The binder covered a mostly helical surface near the C-terminal end of a glutamyl-tRNA amidotransferase sequence from candidate-phyla bacteria, possibly a single domain of the protein. Methionines and glycines formed the middle of this patch, with charged side chains around them.

Target sequence: MSLTQDIRKNMFEASKVGDTKCADILKMVLADIKNEEIVLGESLTDEQVLKVLRKQKKRVEDSIEGFTKMNREDLISKEKEQLKVLETYLPALMSEEDITKVIKKVIDESGASSMRDMGLVMGKSMKELGDMADGNTVRNIVQGLLS

Starting minibinder, 77 residues: GEEEKERMRAELLEVIDIALEYFRDKASKVPDDDPIAITARKIIATLKEMKRLYGEGILDNFEEGSYIVSDMYLKIP

Backbone model:
Amino acid sequence: MSLTQDIRKNMFEASKVGDTKCADILKMVLADIKNEEIVLGESLTDEQVLKVLRKQKKRVEDSIEGFTKMNREDLISKEKEQLKVLETYLPALMSEEDITKVIKKVIDESGASSMRDMGLVMGKSMKELGDMADGNTVRNIVQGLLS
Amino acid sequence: GEEEKERMRAELLEVIDIALEYFRDKASKVPDDDPIAITARKIIATLKEMKRLYGEGILDNFEEGSYIVSDMYLKIP
Repeated sequence: MSLTQDIRKNMFEASKVGDTKCADILKMVLADIKNEEIVLGESLTDEQVLKVLRKQKKRVEDSIEGFTKMNREDLISKEKEQLKVLETYLPALMSEEDITKVIKKVIDESGASSMRDMGLVMGKSMKELGDMADGNTVRNIVQGLLS
Repeated sequence: GEEEKERMRAELLEVIDIALEYFRDKASKVPDDDPIAITARKIIATLKEMKRLYGEGILDNFEEGSYIVSDMYLKIP
């Protein structure tokens, strides 16, 4: 079963039980998939569908950032729920605790000791963590450990 | 001294090479017209120019160079 078919199935199930926040975000993903299929003239691969999901995740994250800056916490709840739905289809991010363990290992192995080593620690950490850690999270942890 | 300066240059060139490997890998995982690949190629071009400038001795602000490279990882999700 393709990722598109899984998303469609889950959208219909969410609609049936009245989970409108889940159904709404999945409908938007399916609309984006359909638009891309029209442009390509063929069905999207699962990898291409993951790209659509990442775009939607970025859009939701930008909305959360915007609402936070405007002190509109009343609008963030819906966006956070939609973010959780999108994340069920994407590779899991590591916890900050597990990210810190990787970064400490990099620091120990490289002999890094100060902020001058920022580029080295950042580079080696991002190589090991890949898509499982957000770069801002890694940067903040590295800064805290080297400062 | 000149020996310490050469060590710092070698370390920064290593930092740049690690970043080049990372962004080349990022670009290779998506189609050429993907925004990730477009951004990665711009970063790669900047890293190549930095490698030339630091390698040729035109720049010697090695600590600042290290920070600049570290910031590039934040430009791609």

In the starting model, the binder's third helix laid Tyr67, Ser70 and Tyr73 along target Met115, Met118, Met122 and Met126. Its first helix placed Val15 and Ile18 over target Gly119 and Gly123. All structures and binding effects described here were computed, and none was measured.

The first variant, S70E, ranked far worse than the starting design. Binder Ser70 had rested against target Met118 and Met122, and with glutamate there, no reliable complex was obtained. A longer, charged side chain was probably hard to bury between two methionines.

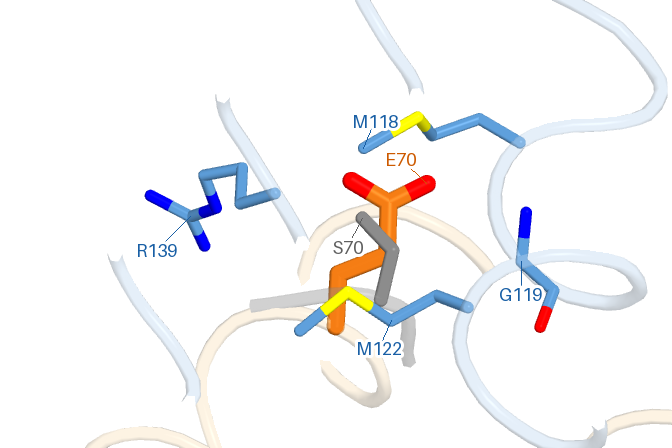
S70E is shown with target Met118, Gly119, Met122 and Arg139, with the old side chain gray, the new one orange and target residues blue. Only one of the repeated predictions is pictured each time, with dashes for its possible hydrogen bonds; the text counts only contacts that most of the models share.

With Y73F, predicted affinity fell steeply. The binder's tyrosine had covered target Met122, Gly123 and Met126, whereas the phenylalanine variant could not be placed with confidence. Only a hydroxyl was removed, which suggested that this group mattered, although the contacts identified no hydrogen-bond partner for it.

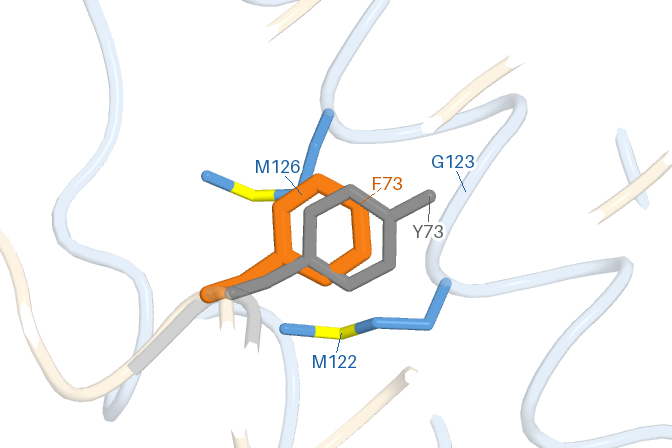
Y73F is shown beside target Met122, Gly123 and Met126.

L74Q, in the third helix, left predicted binding about the same. Leucine had touched target Gly135, Asn136 and Arg139, and glutamine kept the last two. These polar neighbors appeared to tolerate an amide, but the mutation was not retained.

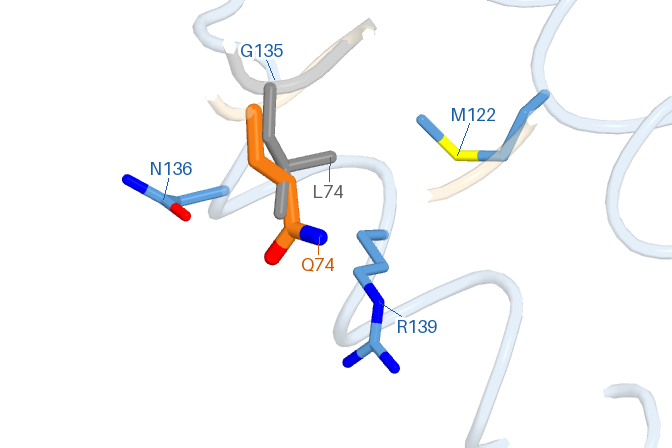
L74Q appears with target Met122, Gly135, Asn136 and Arg139.

The calculation disfavored S70M. Serine's contacts with target Met118 and Met122 gave way to an uncertain binding arrangement. Methionine matched these neighbors in hydrophobicity, so its length was the likelier problem.

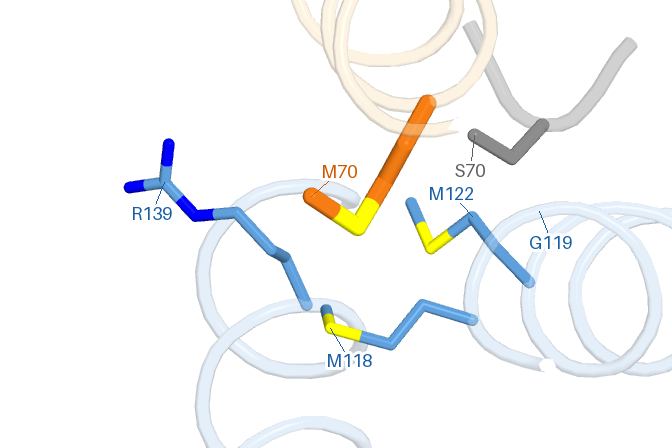
S70M is drawn near target Met118, Gly119, Met122 and Arg139.

Y73H was predicted to bind far worse. Where tyrosine had lain across target Met122, Gly123 and Met126, histidine gave no dependable model. Its smaller, more polar ring may have covered this nonpolar stretch poorly.

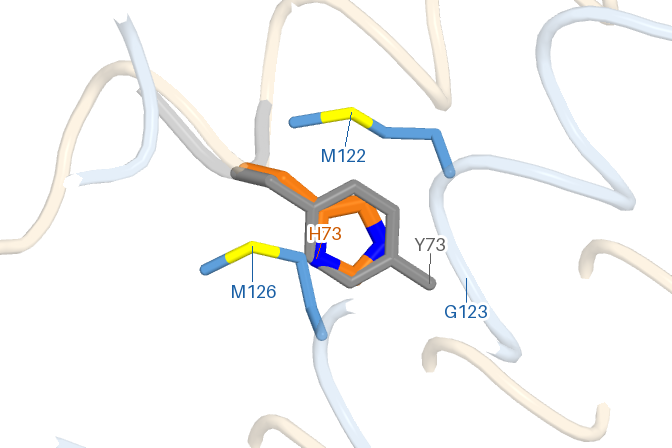
Y73H is overlaid on the earlier design's pose, with target Met122, Gly123 and Met126.

Predicted affinity rose with S70A. Like serine, alanine sat against target Met118 and Met122. It probably suited them because it stayed small while shedding a hydroxyl, a group that is costly to bury without a partner. This variant became the parent sequence, the basis for subsequent mutations and comparisons.

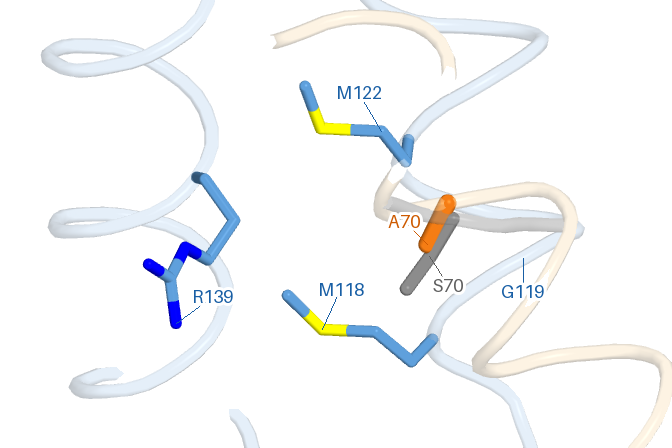
S70A is shown with target Met118, Gly119, Met122 and Arg139.

Y67T ranked about level with the parent sequence. The binder's third-helix tyrosine had leaned on target Met115 and Met118, while threonine made no persistent contact with the target. The ring therefore seemed to offer little net benefit. Tyr67 stayed in the parent sequence.

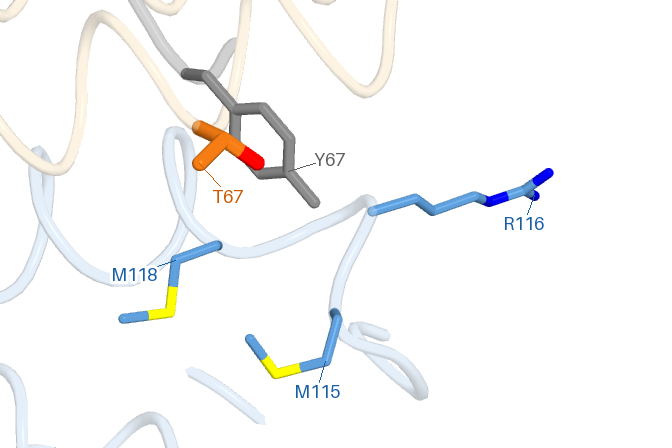
Y67T appears beside target Met115, Arg116 and Met118.

The predicted effect of A70F was strongly negative. Alanine had fitted against target Met118 and Met122, but phenylalanine left the binder's placement unresolved. Together with the glutamate and methionine variants, this pointed to a space too tight for large side chains of any polarity.

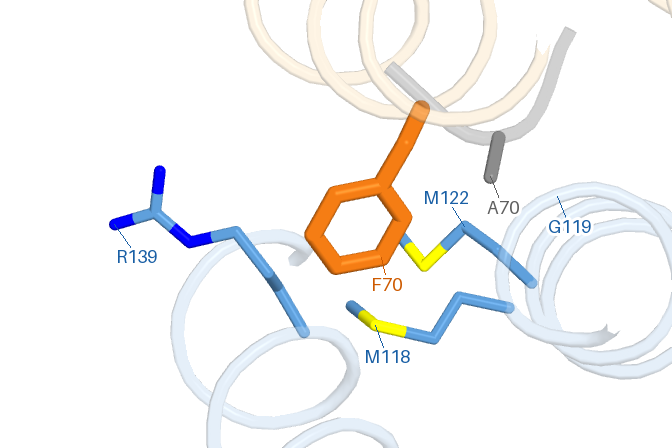
A70F is drawn with target Met118, Gly119, Met122 and Arg139.

For D33P, the predicted effect was neutral. Neither aspartate nor proline at this binder loop position engaged the target consistently. Any stiffening of the loop by proline brought no evident advantage, and the mutation was dropped.

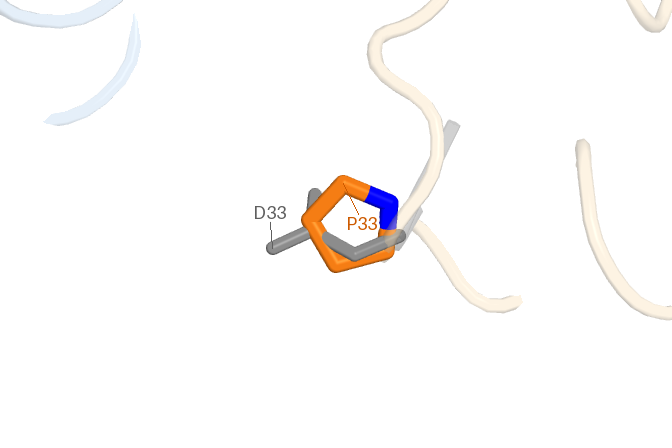
D33P is shown with the old binder laid onto the new pose and no target residue near enough to draw.

Y67I was favored by the calculation. Tyrosine had reached target Met115 and Met118, whereas isoleucine touched only Met118. Since the similarly branched but smaller, polar threonine had brought no gain, a compact hydrocarbon fit against that methionine was a plausible explanation. Y67I joined S70A in the parent sequence.

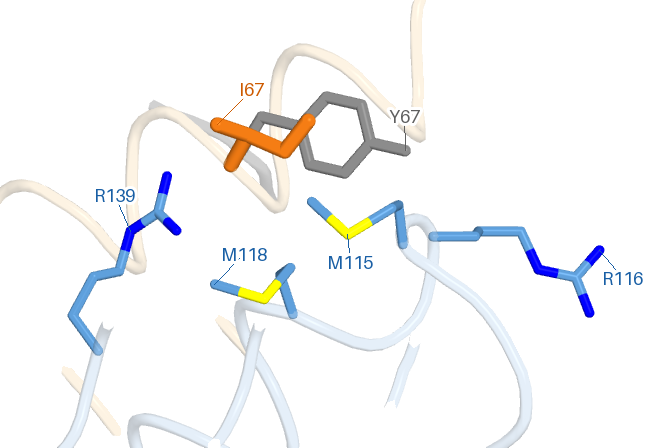
Y67I appears with target Met115, Arg116, Met118 and Arg139.

E63D lowered predicted affinity. In the parent sequence, Glu63 of the third helix lay against target Met115 and Arg116, and aspartate kept only the arginine contact. The charge was unchanged, so the shorter reach may have been responsible, as may aspartate's weaker preference for helices.

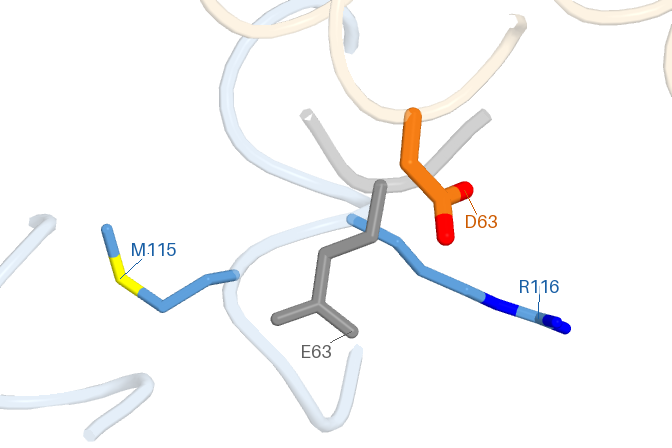
E63D is shown beside target Met115 and Arg116.

The first-helix variant I18V ranked worse than the parent sequence. Isoleucine had spanned target Gly123 and Lys124, while valine, one carbon smaller, met only Gly123. The lost lysine contact was the visible difference, though that did not establish it as the cause.

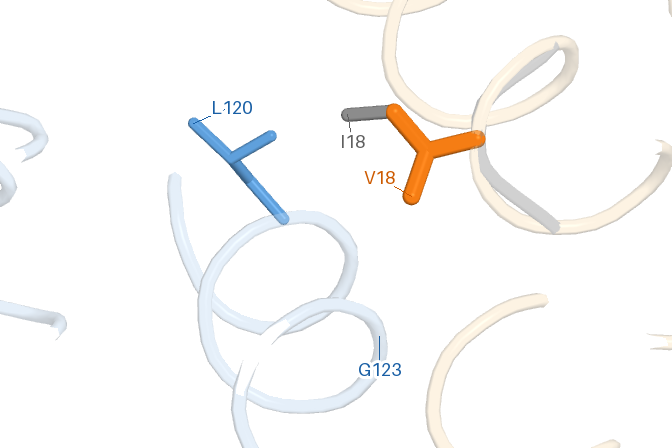
I18V is drawn near target Leu120 and Gly123, with the old binder laid onto the new pose.

Y73W was predicted to bind worse. Tryptophan still covered target Met122, Gly123 and Met126. Elsewhere, binder Met8 gained a contact with target Arg116 and binder Ser66 a hydrogen bond to the backbone of target Met118, while binder Leu74 lost touch with target Gly135. The larger ring may have shifted the binder into a less favorable fit despite the added contacts.

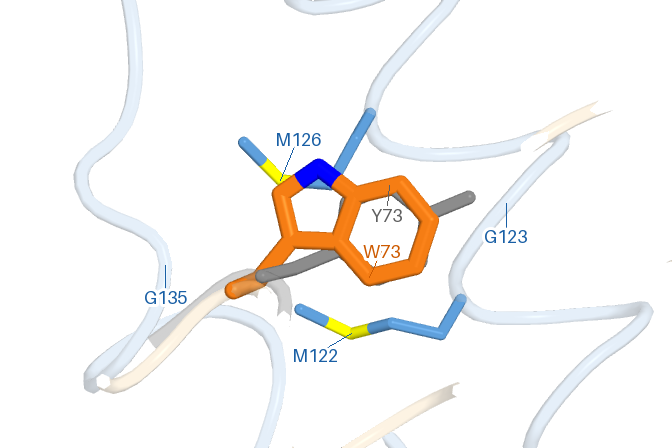
Y73W appears with target Met122, Gly123, Met126 and Gly135, with the old binder laid onto the new pose.

Predicted affinity held roughly steady with I18D. Aspartate only grazed target Lys124, where isoleucine had contacted both it and Gly123. Binder Ser66 gained a hydrogen bond to the backbone of target Met118, and binder Ile67 reached target Met115. The salt bridge from binder Glu21 to target Lys127 was lost, as was the contact of binder Leu74 with target Asn136. These changes may have offset one another, but they did not clearly explain why aspartate was tolerated when valine was not. Ile18 was kept.

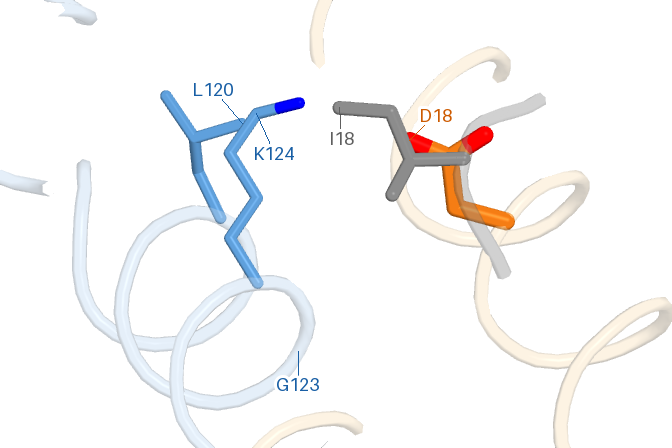
I18D is shown with target Leu120, Gly123 and Lys124.

The calculation strongly disfavored E63W. Tryptophan touched target Met115 and Arg116 just as glutamate had, so the contacts alone did not account for the result. Losing a negative charge near the arginine, while adding a bulky ring, may have cost more than shortening the side chain to aspartate.

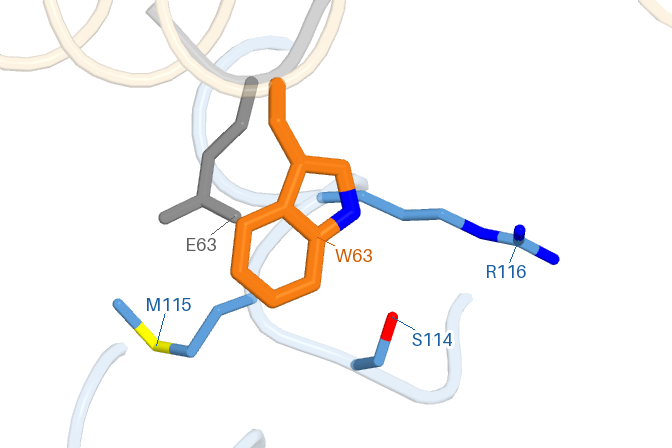
E63W is drawn beside target Ser114, Met115 and Arg116.

L74T ranked better than the parent sequence. Threonine kept leucine's contacts with target Asn136 and Arg139 but not Gly135, and binder Glu21 lost its salt bridge to target Lys127. With no contact gained, the reason was uncertain. A short polar side chain may have suited this polar edge better than leucine or the longer glutamine. The mutation was carried forward.

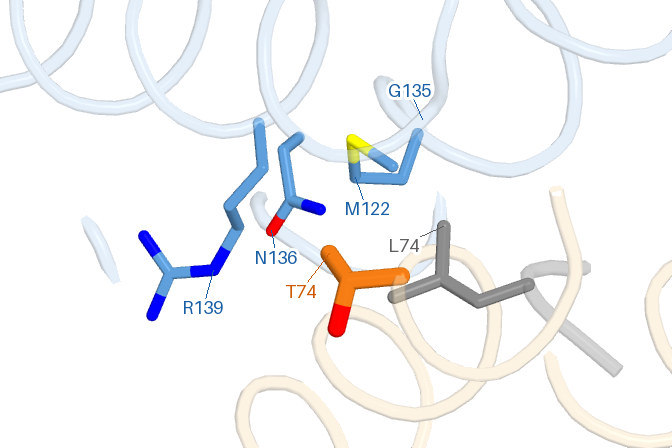
L74T appears with target Met122, Gly135, Asn136 and Arg139.

V15A, in the first helix, made no appreciable difference to predicted binding. Alanine preserved valine's contacts with target Gly119 and Leu120. Binder Met8 and Glu14 gained contacts with target Arg116 and Leu120, respectively, but binder Glu11 approached the like-charged target Asp117, and binder Ile67 parted from target Met118. Gains and losses possibly balanced, and Val15 remained.

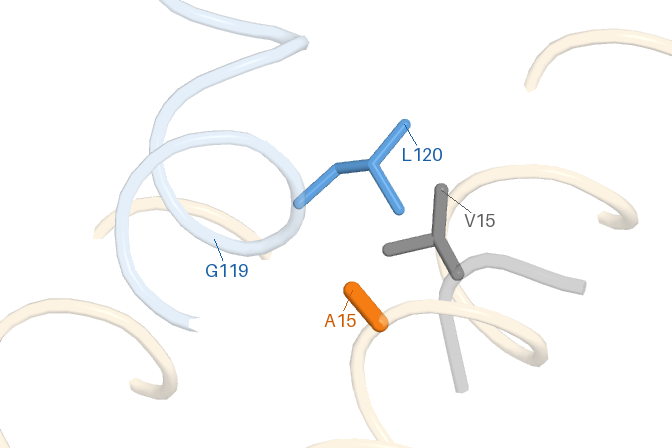
V15A is shown beside target Gly119 and Leu120.

The best design overall carried S70A, Y67I and L74T. It ranked far better than the starting design, and its interface was predicted with confidence.

Final sequence: GEEEKERMRAELLEVIDIALEYFRDKASKVPDDDPIAITARKIIATLKEMKRLYGEGILDNFEEGSIIVADMYTKIP

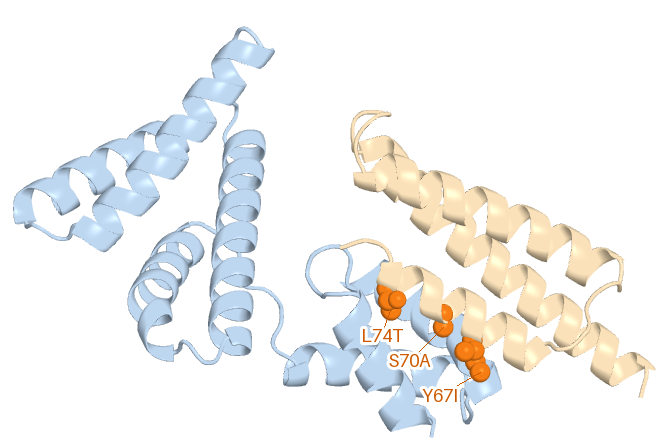
The final complex is shown with the target pale blue, the binder pale orange and side chains that differ from the start as orange spheres.

Against this target, the predictions favored a third helix fitted closely to the methionine patch. It carried a very small nonpolar Ala70 against target Met118 and Met122, an aliphatic Ile67 on target Met118, and Tyr73 across target Met122, Gly123 and Met126. At the edges, the preferred binder residues were the long, acidic Glu63 beside target Met115 and Arg116, and the short, polar Thr74 beside target Asn136 and Arg139.

In the final model, binder Val15, Ile18 and Tyr22 added nonpolar cover from the first helix. Binder Ser66 hydrogen-bonded to the backbone of target Arg116 and Gly119, while binder Lys26 and Asp71 formed salt bridges with target Asp131 and Arg139, respectively, although no variant mutated these three binder residues. The predictions argued against large side chains at binder position 70, other aromatic rings at 73, aspartate or tryptophan at 63, and valine at 18.